Changing a nanobody against a DUF2188 domain

The binder covers a surface of strands and neighboring loops on a DUF2188 domain-containing protein from the Terrabacteria group. It is a nanobody, with three variable loops (CDR1 to CDR3) on a supporting framework. All structures and binding outcomes here are computed, not measured.

Target sequence: MAPSFEVWQSPGGKRWAGEDQEEAMLVARRSRRAGTVTELAEVFNPSGELRLRRLAHFDDRVRADRPL

Starting binder: DVQLVESGGGLVQAGGSLRLSCAASGFTVGDNHMYWGRQAPGKGREWVSGIIAKSGRTYYASSVKGRFTISRDNAKNTLYLQMNNLKPEDTALYYCATVQRGPDGYGPPSLYWGQGTQVTVSS

Backbone model:
């Protein structure tokens, strides 16, 4: 099974890729950091079409009090 | 700027082989998940193969597994697709792809691909 999900962070870049959506969401939430934007994207859908779809977007750029 | 330039396509008889190249710039191939996709006339973009950032683990669509091999050369910043035992249904525009942040660094990541290289397999 190909890894269809990617976790991205700005700054920082790509953090993770994997096959399981629940795991991907857990990784995205765990990756959140003050001063960053964390995103979860599906790079290809279950039918195999290459099309990026954003599943989550966490904007922590104004949350300086969040633990790392 | 992110740029991807595919090459190596051509006309080949069924059963033949081709090796595609994807020269990348603006990012490091080995640090990114990289994909090959293809588009036949009148169809959507189909993923074909992928290689994972860092580890280099490879993945294939069932239609090409055992016939196609994705690889990379990080010193040349280049992605490859070796295609063996080609079939007429492999006829398509082939392109490499990756996900990157937009130019402003804060927008949603986008899927980038080159203009592609045509593979035509005759029976």
């Amino acid at each position: 099974m190909a890894p269809s999900f990617e976790v991205w962070q700005s700054p920082g870049g790509k953090r993770w890729a994997g096959e399981d959506q629940e795991e991907a969401m857990l990784v995205a939430r765990r990756s959140r950091r003050a001063g960053t934007v964390t995103e979860l994207a599906e790079v290809f859908n279950p039918s195999g079409e290459l099309r990026l779809r954003r599943l989550a977007h966490f904007d922590d750029r104004v949350r300086a009090d969040r633990p790392l | 700027d992110v740029q991807l330039v595919e090459s190596g396509g051509g006309l080949v008889q069924a059963g033949g082989s081709l090796r595609l190249s994807c020269a990348a710039s603006g990012f490091t191939v080995g640090d990114n998940h990289m994909y090959w996709g293809r588009q036949a006339p009148g169809k959507g973009r189909e993923w074909v193969s992928g290689i994972i950032a860092k580890s280099g683990r490879t993945y294939y669509a069932s239609s090409v597994k055992g016939r196609f091999t994705i690889s990379r050369d990080n010193a040349k910043n280049t992605l490859y697709l070796q295609m063996n035992n080609l079939k007429p249904e492999d006829t398509a525009l082939y392109y490499c792809a990756t996900v990157q942040r937009g130019p402003d660094g804060y927008g949603p990541p986008s899927l980038y691909w080159g203009q592609g290289t045509q593979v035509t397999v005759s029976s």

Numbering runs sequentially along each chain, without an antibody scheme. Each trial changes the reference, meaning the best binder so far.

What does Y106F do to predicted affinity for the target? It leaves it about unchanged, and tyrosine stays. Either ring at this CDR3 position rests against target R61, so the hydroxyl seems dispensable.

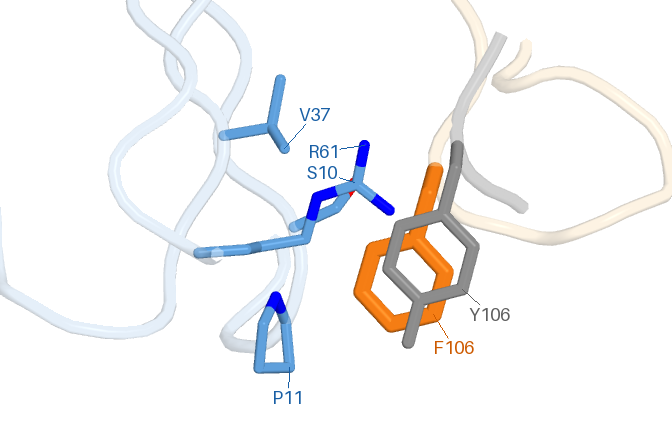
Y106F, with the old side chain gray, the new one orange, and target S10, P11, V37 and R61 blue. These views use one predicted model apiece and draw its polar contacts as dashes; some don't hold up in repeat predictions, and the text doesn't count them.

Suppose P109N were introduced: what would happen to binding? It would probably weaken greatly. This CDR3 proline lies against target W8 and E39, and with asparagine no reliable complex is predicted. Proline likely offers a nonpolar surface and a stiff backbone that the flexible, polar replacement lacks.

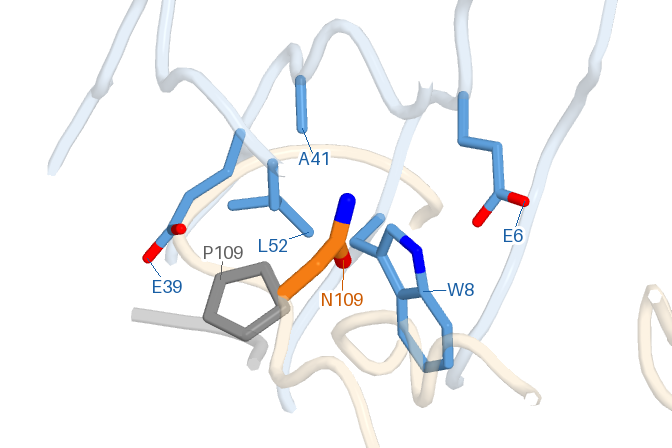
P109N laid onto the earlier pose, near target W8 and E39.

Which binds more strongly, H33D or the reference? The reference is predicted to. In CDR1, H33 touches target E6, K14 and A17, whereas the aspartate variant cannot be placed with confidence. A negative charge beside target E6 may be repelled.

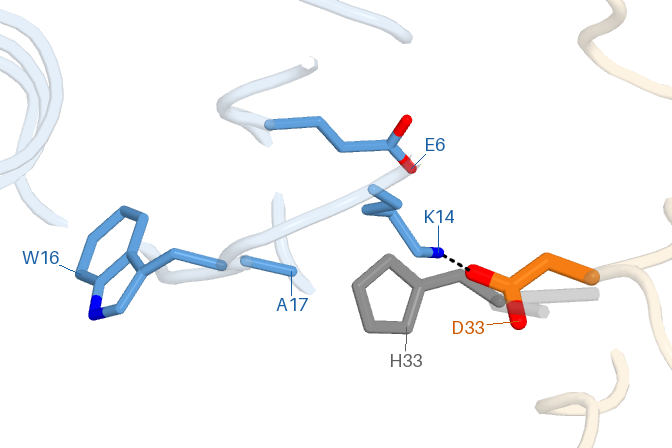
H33D with target E6, K14, W16 and A17.

What is the predicted effect of H33W on binding? Negative. The histidine's contacts again give way to an uncertain pose, perhaps because tryptophan's double ring is too bulky here.

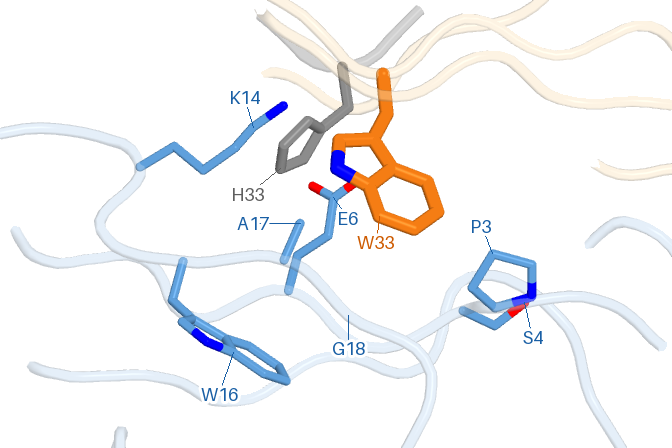
H33W with target residues including E6, K14 and A17.

What does Y35N do to modelled affinity? Very little, so it is not kept. Y35, in CDR1, hydrogen-bonds to target E6 and touches V43 and F44; asparagine meets target L50 instead. Binder D31 and H33 gain hydrogen bonds while binder R45 loses one, so gains and losses may cancel.

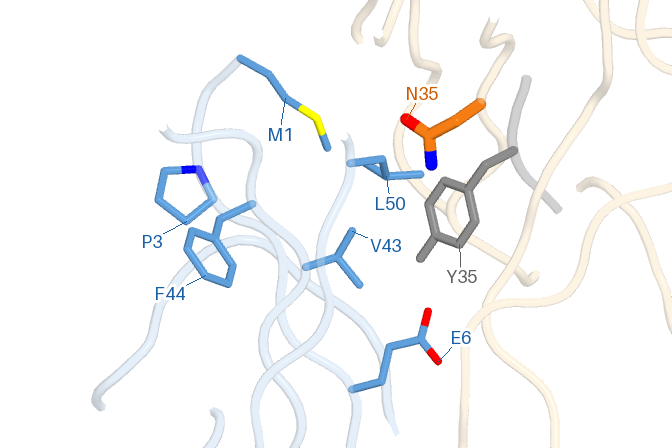
Y35N with target E6, V43, F44 and L50.

If the binder carried Q100Y, how would binding respond? Probably with little change, and glutamine stays. This CDR3 residue only grazes target W8, and tyrosine finds no lasting partner. The binder shifts, bringing its H33 to target R15 and W16 while its R45 and W47 lose target L50, apparently an even trade.

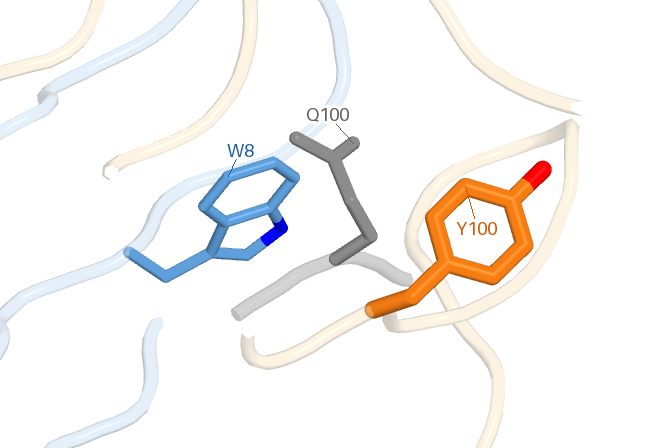
Q100Y beside target W8.

How does V99E rank against the reference? The reference is expected to bind far more strongly. V99, in CDR3, nestles among target strand residues E6, W8, V43 and L52, and glutamate yields no dependable pose. Burying a charge among mostly nonpolar groups, next to another acid, is likely costly.

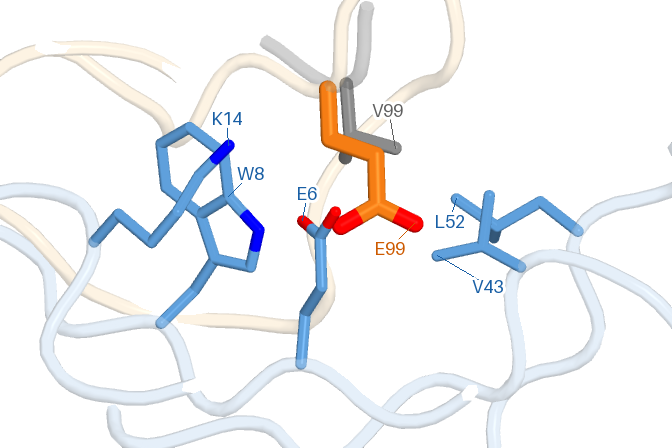
V99E laid onto the earlier pose, among target E6, W8, V43 and L52.

What is the computed effect of K54H on binding? Positive, and this variant becomes the reference. The CDR2 lysine has no steady contact, and histidine only brushes target A17, but the pose moves. Binder H33 leaves target K14, meets S4 and hydrogen-bonds to the backbone of F5 and G18, while binder Y35 loses its bond to target E6 and its contact with F44. The benefit may come from this reseating more than from H54's own contact.

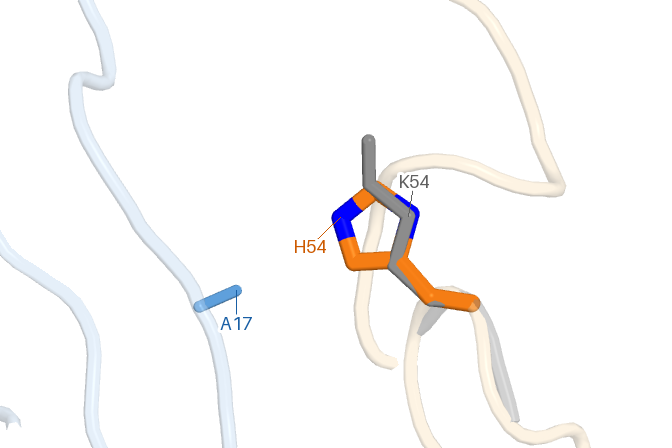
K54H near target A17, with the old binder laid onto the new pose.

What does H33S do to predicted affinity? It lowers it. Serine gives up both of histidine's hydrogen bonds to the target backbone and only skims target E6 and K14. It is probably too short to bridge the gap.

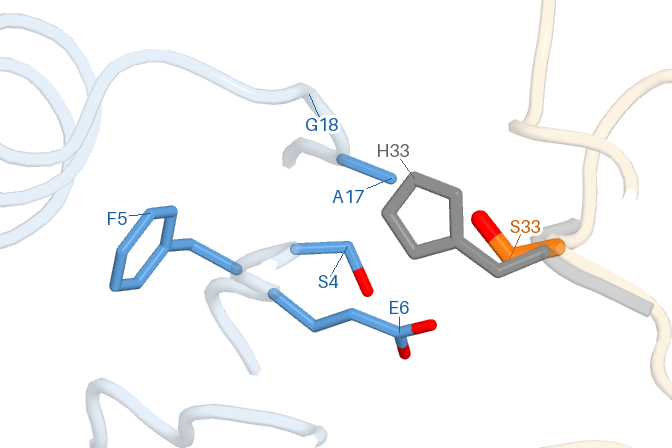
H33S with target S4, F5, E6, A17 and G18.

Suppose H33W were tried again, now with H54 present: what would happen? Binding would probably weaken sharply. Histidine fits against target S4, E6, A17 and G18, but tryptophan gives no convincing complex. Excess bulk remains a plausible cause.

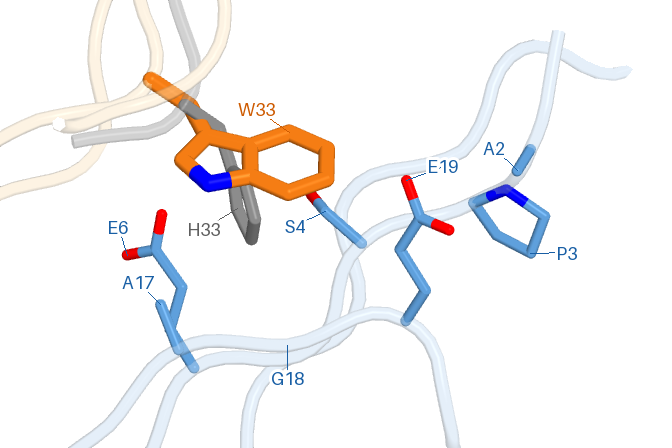
H33W with target residues including S4, E6, A17 and G18.

Between H33N and the reference, which binds more strongly? The variant is predicted to, and it takes over as the reference, keeping H54. Asparagine preserves the hydrogen bond to the backbone of target F5 and adds one to E6. Binder I52, A53 and R57 also gain contacts with target G18, E19 and A17, respectively. A compact, neutral amide seems to suit this spot: it reaches farther than serine, takes less room than tryptophan and, unlike aspartate, can donate a hydrogen bond to glutamate.

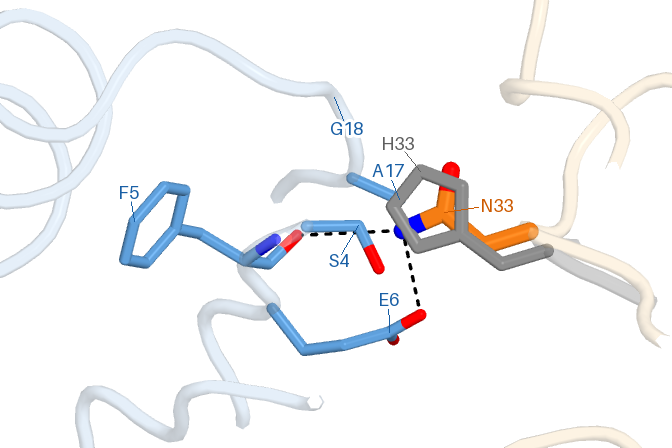
H33N with target S4, F5, E6, A17 and G18.

What is the modelled effect of V99K on binding? Strongly negative. Valine sits against target E6, W8 and L52, while lysine leaves the binder without a trustworthy placement. Since both charges fare badly, the site appears to need a small nonpolar group despite the nearby acid.

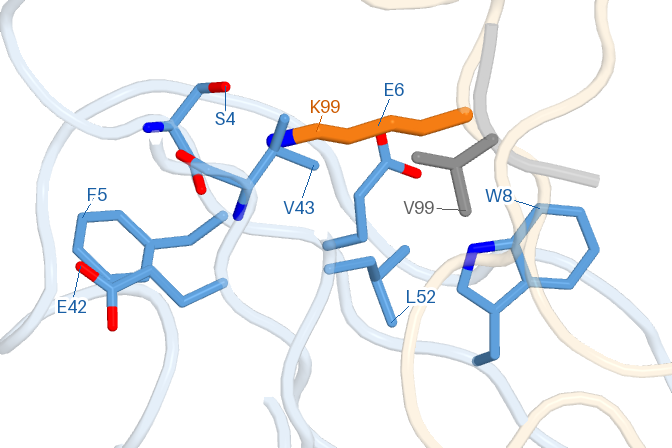
V99K laid onto the earlier pose, among target E6, W8, V43 and L52.

What does D31Y do to expected affinity? It reduces it. D31, in CDR1, makes a backbone hydrogen bond to target K14, whereas tyrosine has only glancing contact with target K14 and A17. The large ring may unsettle the loop, and losing a negative charge near the lysine may also matter.

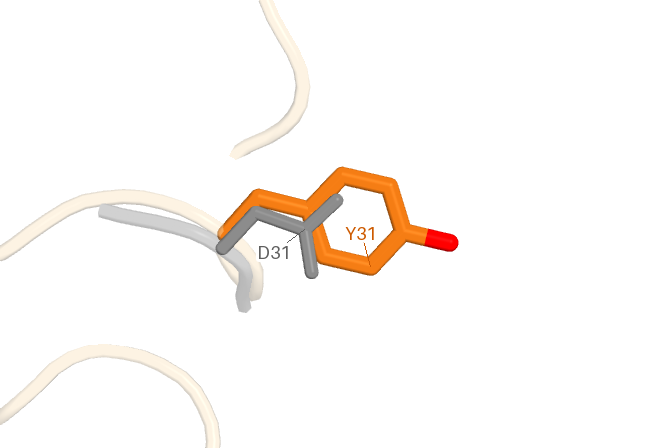
Close-up of D31Y on the binder.

Were I52Y introduced, what would become of binding? It would likely be much weaker. Like the CDR2 isoleucine, tyrosine touches target G18 and E19, and it adds contact with S4 and a hydrogen bond to the backbone of P3. However, binder Y59 loses its hydrogen bond to target E19. That may contribute, though the contacts do not explain so large a drop.

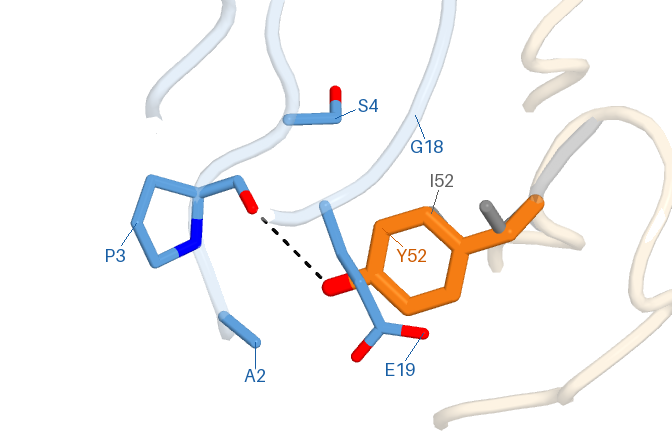
I52Y with target P3, S4, G18 and E19.

Which holds the target more tightly, V99I or the reference? The reference, by prediction. Isoleucine retains valine's partners and adds target V43, but hydrogen bonds from binder D31 to target K14 and from binder N33 to target E6 disappear. Even one extra carbon may be enough to nudge CDR1 out of place.

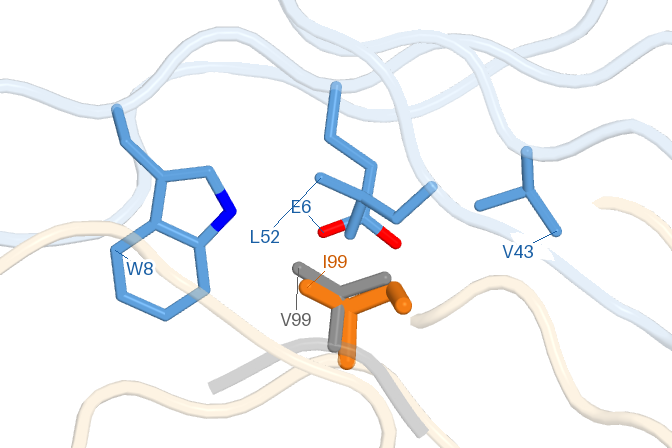
V99I among target E6, W8, V43 and L52.

What is the predicted effect of P108L on binding? Neutral, so proline stays. This CDR3 residue lightly touches target E39 and R54. Leucine makes firmer contact with E39, possibly offset by the loss of binder D31's bond to target K14.

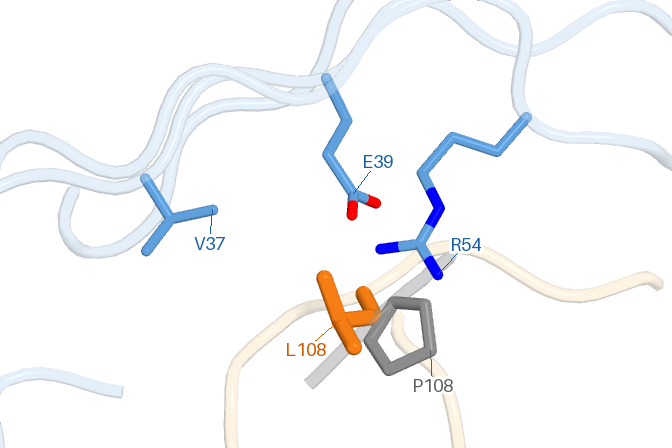
P108L with target V37, E39 and R54.

What does N32S do to computed affinity? It raises it, and the change is kept. Both asparagine and serine at this CDR1 position hydrogen-bond to target K14, so the contacts do not explain the gain. The shorter side chain may simply make that bond more easily.

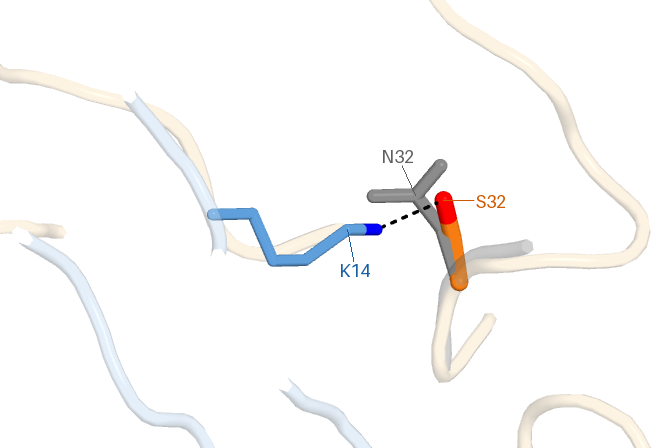
N32S beside target K14.

The best design overall is N32S+H33N+K54H, which has a confidently modelled interface and is predicted to bind far better than the starting binder.

Final binder: DVQLVESGGGLVQAGGSLRLSCAASGFTVGDSNMYWGRQAPGKGREWVSGIIAHSGRTYYASSVKGRFTISRDNAKNTLYLQMNNLKPEDTALYYCATVQRGPDGYGPPSLYWGQGTQVTVSS

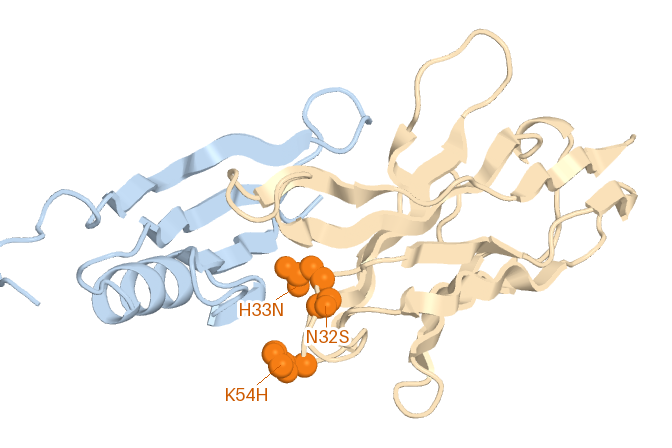
The final complex, with the target pale blue, the binder pale orange and the changed side chains as orange spheres.

Against this target, the predictions favor compact polar residues in CDR1: D31 and S32 hydrogen-bond to target K14, and N33 to target E6 and the backbone of F5 and G18. In CDR3 they favor small nonpolar side chains, with V99 against target E6, W8 and L52, and P109 against target W8 and E39. In CDR2 they prefer histidine to lysine at 54, and isoleucine to tyrosine at 52, which leaves Y59 bonded to target E19. Binder W47, L111 and W113 gather around target L50, though no trial tests them.

Binder positions 35, 100, 106 and 108 each tolerate the one change tried. The predictions argue against charge or extra bulk at 99, asparagine at 109, tyrosine at 31 or 52, and an acidic, very short or very large side chain at 33. They also discourage gaining contacts at the expense of neighboring hydrogen bonds, as I52Y and V99I do.